The target is a DUF488 family protein from Oceanospirillaceae.

Target sequence: MPKSVDAIEGNMGTIFTIGYEGSTPDLFVKTLQQHDVEILLDIREFAISRKKGFSKNQLKDLLMRGGIGYRHERQLGSPKDVRKRLYESKDYKAFFEEYDEYLKSQKALLATIGTEIDCNFALMCFEKDVLTCHRKSVARELSLLTGSSVRHLSVK

Starting binder sequence: NEEEEEFYEEIERLLNTAARKLKAAEKSGSLEDFKALYRFLKLIRKKFAKGGIKPTARRSRLFNEILRLMRIARRRIRELEREQAQ

A model of the two together, with the target as the first chain:
Amino acid sequence: MPKSVDAIEGNMGTIFTIGYEGSTPDLFVKTLQQHDVEILLDIREFAISRKKGFSKNQLKDLLMRGGIGYRHERQLGSPKDVRKRLYESKDYKAFFEEYDEYLKSQKALLATIGTEIDCNFALMCFEKDVLTCHRKSVARELSLLTGSSVRHLSVK
Amino acid sequence: NEEEEEFYEEIERLLNTAARKLKAAEKSGSLEDFKALYRFLKLIRKKFAKGGIKPTARRSRLFNEILRLMRIARRRIRELEREQAQ
């Protein structure tokens, strides 16, 4: 899919990433709205959060009120055992090597997402810093498949 | 209340217009007609978001319809652009 199509139509094909750590629900939604995000893809393995507003049903409702669609892509979450090893070792290099290998098994899902979503969309996980989050790997793979640009958002 | 009902009725009227535009675009097969439909749907989505009304089943159904029509328009645009590029 051509990268240049979005310039004329205004919002075709930019892949955003965003983390909700340290944000509020209102600022999170406002940030997405400011970039004309149409769909948020929740790529947490478990869409449950102690942070109010960010468990699946609460988040879906919040996003709908902001004009933003919601999809939970559980299979793009970092697997529990991979997260446990990261917690124990603090070795992010090993984490990304493991996750990127796991992501190879998700090529069919990534291809489906790439063909179904031809709009501004955002990949969401918890971490504020994209460099510590698997969303970076997912964004890269989707960008390779679709030709879309990637922008990493920070909630202010 | 009356304000909420007026909001839903306006969104419903706009969605009925979008459905007619979709039917016309399907008949014409025109890339530009589908692009115009998509732009119109984006305006409906922005108006919907500005409403600020608490979620109800009716609000959810209207939102899902906006998203559904946008997905159809995007798919048709992509298909037609692919055909023109060949």

The structures here are computed models, so every effect on binding is a prediction rather than a measurement.

## Trial 1: Position 45

The binder mutation Arg45Ala gives a far lower predicted affinity than the starting design. In the binder's second helix, Arg45 forms a salt bridge with target Asp36, lies against target Gly67 and hydrogen-bonds to its backbone. Alanine has neither the reach nor the charge to do this, which probably explains why the variant cannot be placed reliably on the target. The starting design remains the current lead.

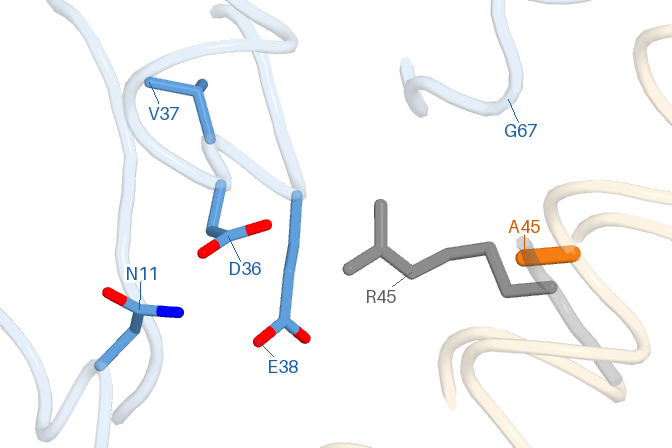
Arg45Ala near target Asp36, Val37, Glu38 and Gly67, with the old side chain in gray, the new one in orange and target residues in blue. Each close-up shows one of several predicted models, with close polar atoms joined by dashes; the description keeps to bonds found in a majority of the models.

## Trial 2: Position 38

With Tyr38Phe, also in the second helix, the binder comes out behind in the prediction. Tyrosine hydrogen-bonds to target Glu38, and phenylalanine keeps the ring but lacks the hydroxyl. The modeled binding position becomes uncertain, suggesting that this hydrogen bond helps seat the binder. Tyrosine stays.

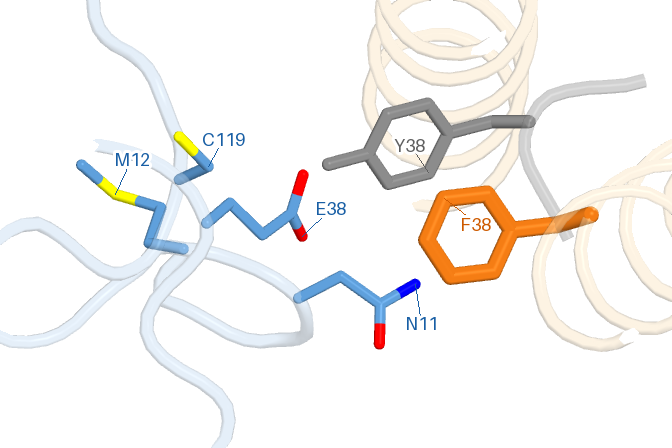
Tyr38Phe with target Asn11, Met12, Glu38 and Cys119.

## Trial 3: Positions 74 and 78

Arg74Phe and Arg78Lys together lower predicted affinity sharply. From the third helix, Arg74 forms a salt bridge with target Glu38 and rests against target Asp118 and Cys119, while Arg78 pairs with Asp118. Phenylalanine removes a charge, and lysine offers fewer hydrogen-bond donors than arginine. No dependable complex emerges, and the loss cannot be assigned to either mutation alone. Both are discarded.

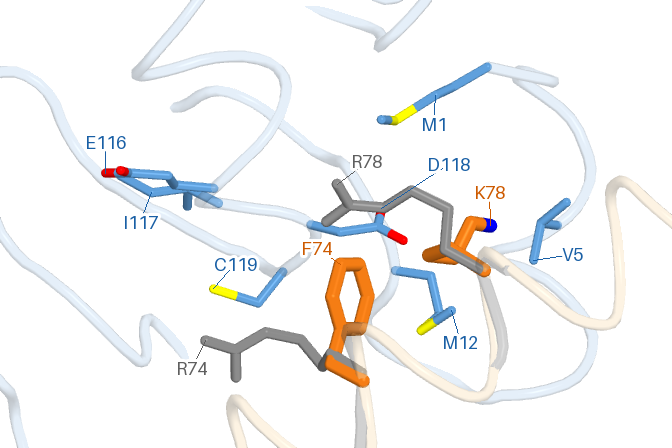
Arg74Phe and Arg78Lys, overlaid on the earlier design's pose, near target Met12, Asp118 and Cys119.

## Trial 4: Position 55

Pro55Ala, in the loop between the second and third helices, raises predicted affinity. Proline touches target Asp61, Met64 and Arg65, whereas alanine makes no consistent contact, so the contacts do not explain the gain. Removing proline's backbone constraint may let the loop settle more comfortably. This variant becomes the current lead.

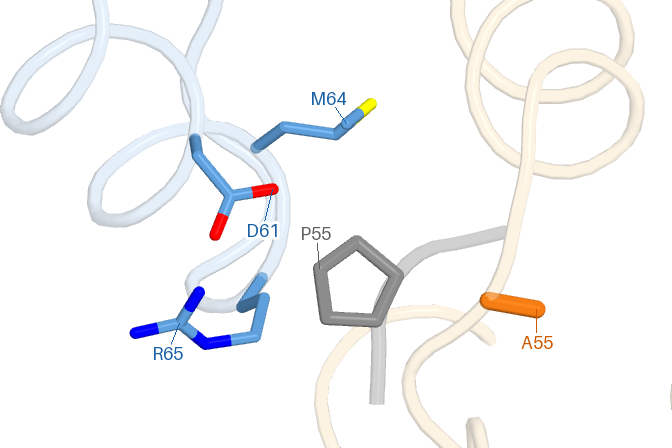
Pro55Ala beside target Asp61, Met64 and Arg65.

## Trial 5: Positions 60 and 63

Combining Ser60Gln and Phe63Leu in the third helix puts the binder far ahead in the prediction. Serine only grazes target Met64, while the longer glutamine lies against it. Leucine keeps phenylalanine's contacts with target Met64 and Gly67 but gives up Ile68 and Gly69.

Elsewhere, binder Phe48 gains contact with target Gly67 as binder Arg45 stops packing there, and binder Ala55 now meets target Asp61 and Met64. The helices may fit this patch more closely, though neither mutation can be credited separately. Both join the current lead.

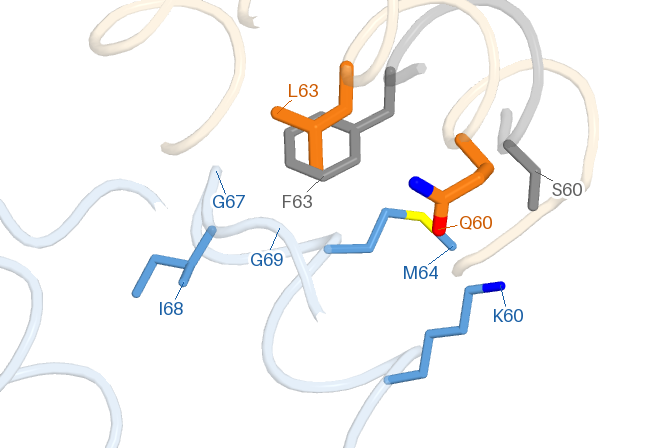
Phe63Leu and Ser60Gln with target Met64, Gly67, Ile68 and Gly69.

## Trial 6: Positions 35 and 78

Predicted affinity is much lower with Lys35His and Arg78Tyr. In the second helix, Lys35 lies against target Glu9, but histidine finds no lasting partner. Arg78 touches target Met12 and holds target Asp118 through a salt bridge and a backbone hydrogen bond, whereas tyrosine merely brushes target Gly10. Binder Arg74 also loses its salt bridge to Asp118. Removing positive charge from an acidic surface is a plausible cause, with each mutation's share unknown. Neither is kept.

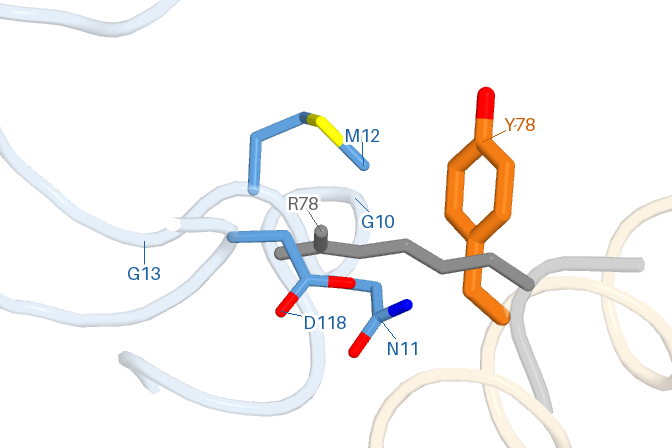
Arg78Tyr near target Gly10, Met12 and Asp118.

## Trial 7: Position 74

Arg74Ser leaves the binder far behind the current lead in the prediction. Arg74 now bridges target Glu38 and Asp118, hydrogen-bonds to the Asp118 backbone and touches target Cys119. Serine is too short to span these groups and has no charge, and the model finds no convincing placement for the variant. This single mutation suggests that Arg74 is an anchor, and arginine is retained.

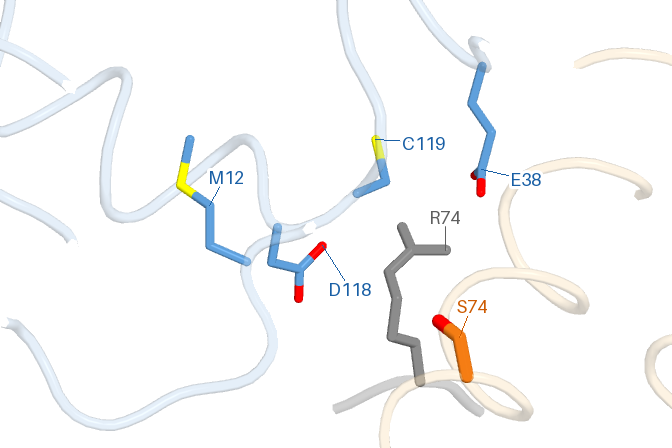
Arg74Ser with target Met12, Glu38, Asp118 and Cys119.

## Trial 8: Position 48

Phe48His, in the second helix, causes a large drop in predicted affinity. Phenylalanine lies against target Gly67, whose lack of a side chain leaves backbone accessible to a broad ring. The smaller, more polar histidine only skims target Met64. Binder Arg74 and Arg75 also lose their salt bridges to target Asp118, hinting that this ring helps position the whole binder. Phenylalanine stays.

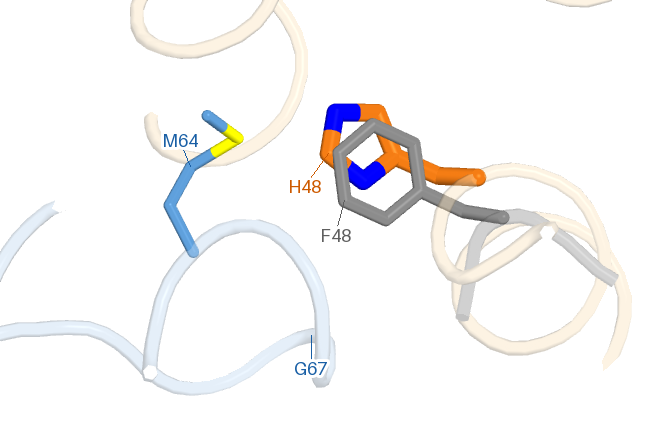
Phe48His beside target Met64 and Gly67.

## Trial 9: Position 35

The Lys35Leu variant comes out behind in the prediction. Lysine's contact with target Glu9 gives way to a faint touch on target Ile8. A long, positive side chain probably suits the nearby glutamate better than a branched hydrocarbon, although the model shows no salt bridge here. The current lead is unchanged.

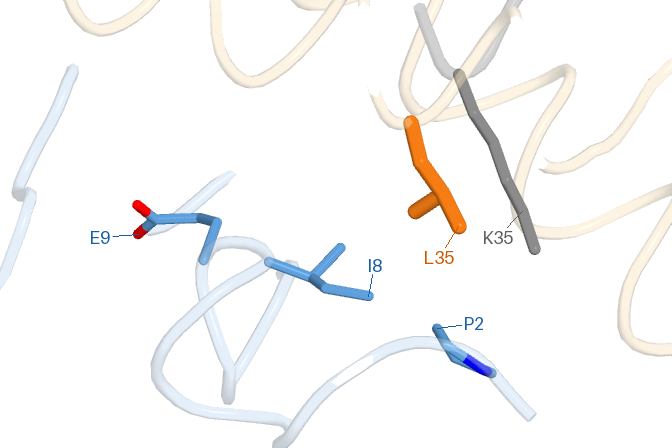
Lys35Leu with target Pro2, Ile8 and Glu9.

## Trial 10: Position 35

For Lys35Tyr, predicted affinity is far lower. Tyrosine does settle against target Ile8, but the contact with target Glu9 is lost, and binder Glu81 now lies close to that glutamate. Repulsion between the acids may add to the cost of removing lysine, so a new nonpolar contact need not be a net gain. Lysine is retained.

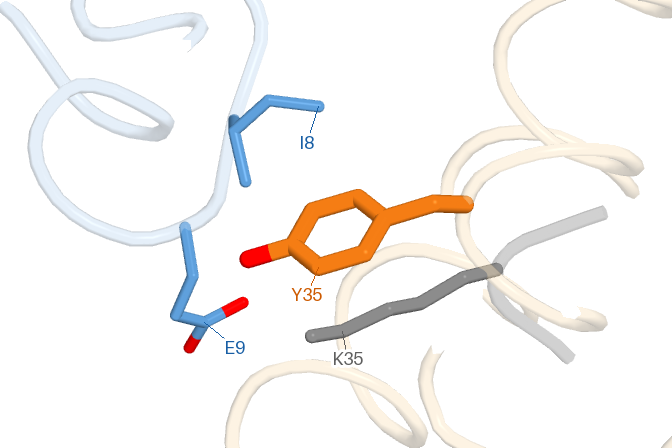
Lys35Tyr beside target Ile8 and Glu9.

## Trial 11: Position 78

Arg78Ala falls far behind the current lead in the prediction. Alanine still touches target Met12, but the salt bridge and backbone hydrogen bond to target Asp118 disappear. With no accompanying mutation, this trial points to arginine's polar tip as the valuable part of the side chain. The mutation is dropped.

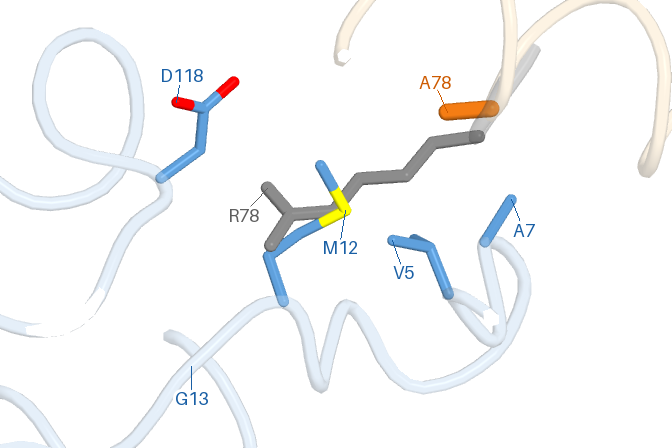
Arg78Ala near target Met12, Gly13 and Asp118.

## Trial 12: Position 54

The loop mutation Lys54Tyr leaves predicted affinity about the same. Lysine and tyrosine each make only glancing contact with target Arg65, so the position seems too peripheral for this change in chemistry to matter. The current lead keeps lysine.

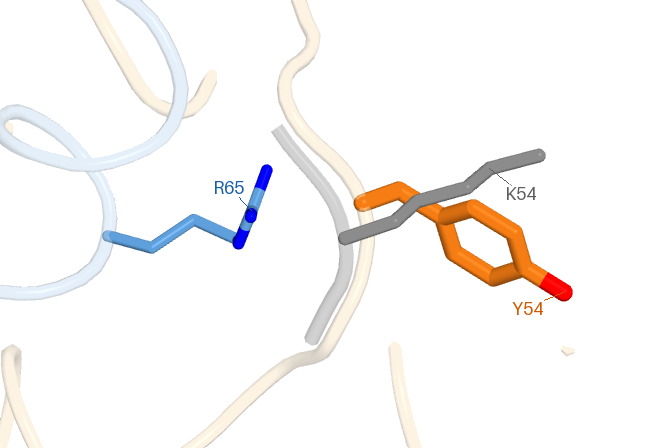
Lys54Tyr beside target Arg65.

## Trial 13: Position 71

With Arg71Lys in the third helix, predicted affinity is higher. Arginine only brushes target Glu116 and Asp118, while lysine hydrogen-bonds to the Glu116 backbone. Binder Tyr38 also gains contact with target Met12. The shorter side chain may place its charged end more favorably against the backbone carbonyl. Lys71 is carried into the current lead.

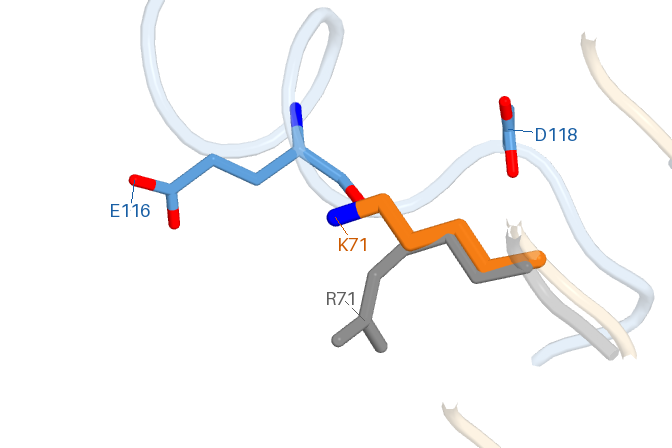
Arg71Lys with target Glu116 and Asp118.

## Trial 14: Positions 53 and 56

Ile53Val and Thr56Ser together finish about level with the current lead in the prediction. Each trims a carbon from a loop side chain. Before and after, position 53 just grazes target Arg65 and position 56 just grazes target Met64, so there appears to be little to lose. The pair is not adopted.

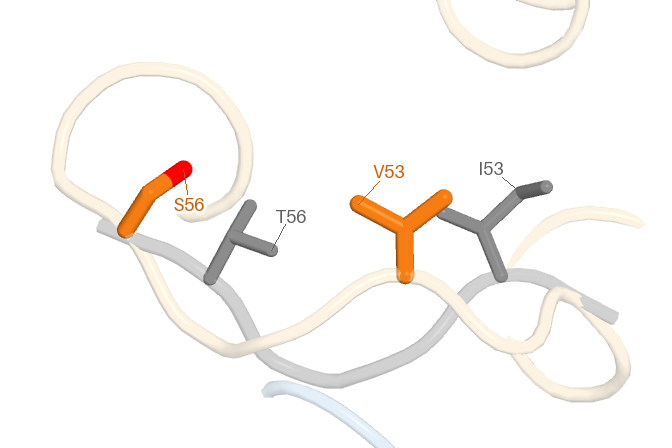
Ile53Val and Thr56Ser, with no target residue close enough to be drawn.

## Trial 15: Position 59

Predicted affinity is essentially unchanged by Arg59Met, in the third helix. Arginine lies against target Met64 and Arg65 and hydrogen-bonds to the Arg65 backbone, while methionine keeps only the Met64 contact. That hydrogen bond may be worth little, or its loss may be offset by removing a positive charge near target Arg65. Arginine stays.

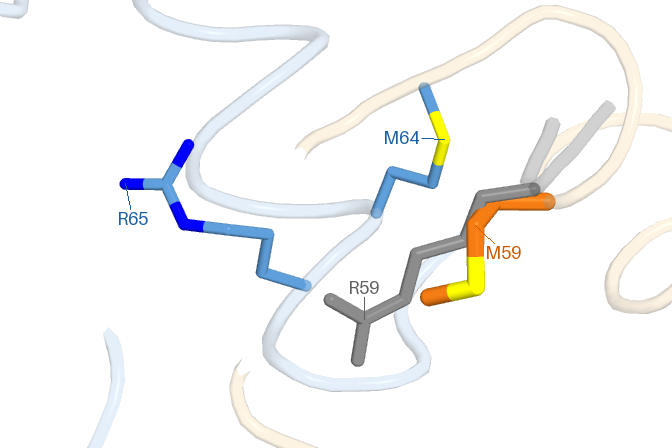
Arg59Met beside target Met64 and Arg65.

## Trial 16: Positions 48 and 77

Phe48Val with Ile77Leu comes out far behind in the prediction. Valine removes the ring that covers target Gly67, while Ile77, in the third helix, has only marginal contact with target Met12 to lose. The variant has no well-defined binding position. Given the histidine result, position 48 is the likelier cause, but a contribution from Leu77 cannot be excluded. Neither mutation is kept.

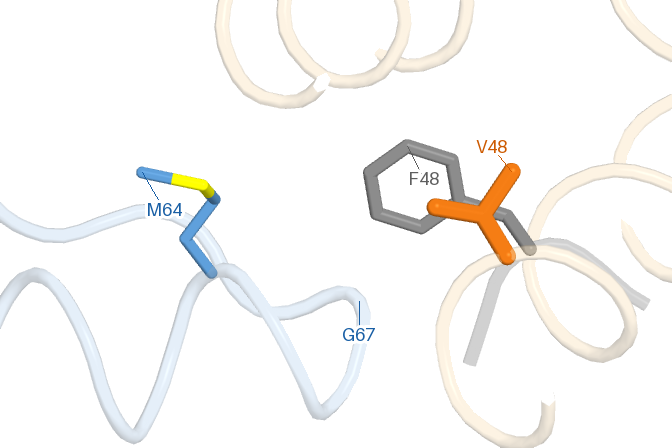
Phe48Val, overlaid on the earlier design's pose, near target Met64 and Gly67.

## The resulting design

The best design overall is the lead from trial 13, carrying Pro55Ala, Ser60Gln, Phe63Leu and Arg71Lys. Its predicted affinity is far higher than that of the starting design, and its interface is modeled with confidence.

Final binder sequence: NEEEEEFYEEIERLLNTAARKLKAAEKSGSLEDFKALYRFLKLIRKKFAKGGIKATARRQRLLNEILRLMKIARRRIRELEREQAQ

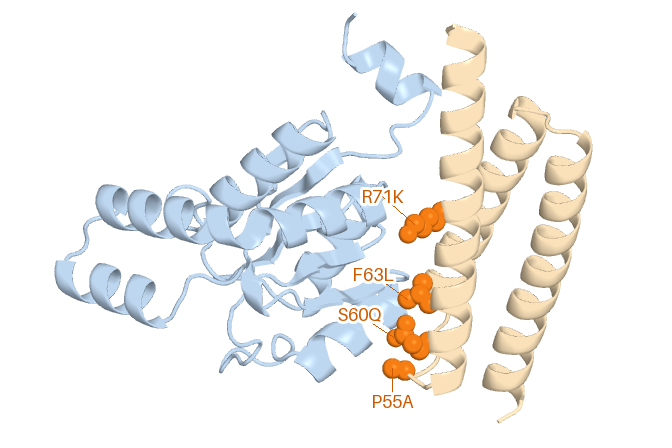
The whole final complex, with the target in pale blue, the binder in pale orange and the side chains that differ from the start as orange spheres.

## What this target wants

Against the acidic patch around target Glu38 and Asp118, the predictions favor long, positive side chains and hydrogen-bond donors. Binder Arg74 spans both acids, Arg75 and Arg78 pair with Asp118, and Tyr38 offers its hydroxyl to Glu38. Binder Arg45 and Lys71 reach the target's backbone, the former at Val37 and Gly67 and the latter at Glu116.

Around target Met64 and Gly67, the predictions favor close packing: phenylalanine at binder position 48, glutamine at 60 together with leucine at 63, and alanine over proline at 55. Positions 53, 54, 56 and 59 tolerate the substitutions tried.

The predictions argue against short or uncharged replacements for binder Arg45, Arg74 and Arg78, against removing the Tyr38 hydroxyl, and against a smaller or more polar residue at 48. They also disfavor uncharged replacements for binder Lys35, even though it is not among the final model's main contacts.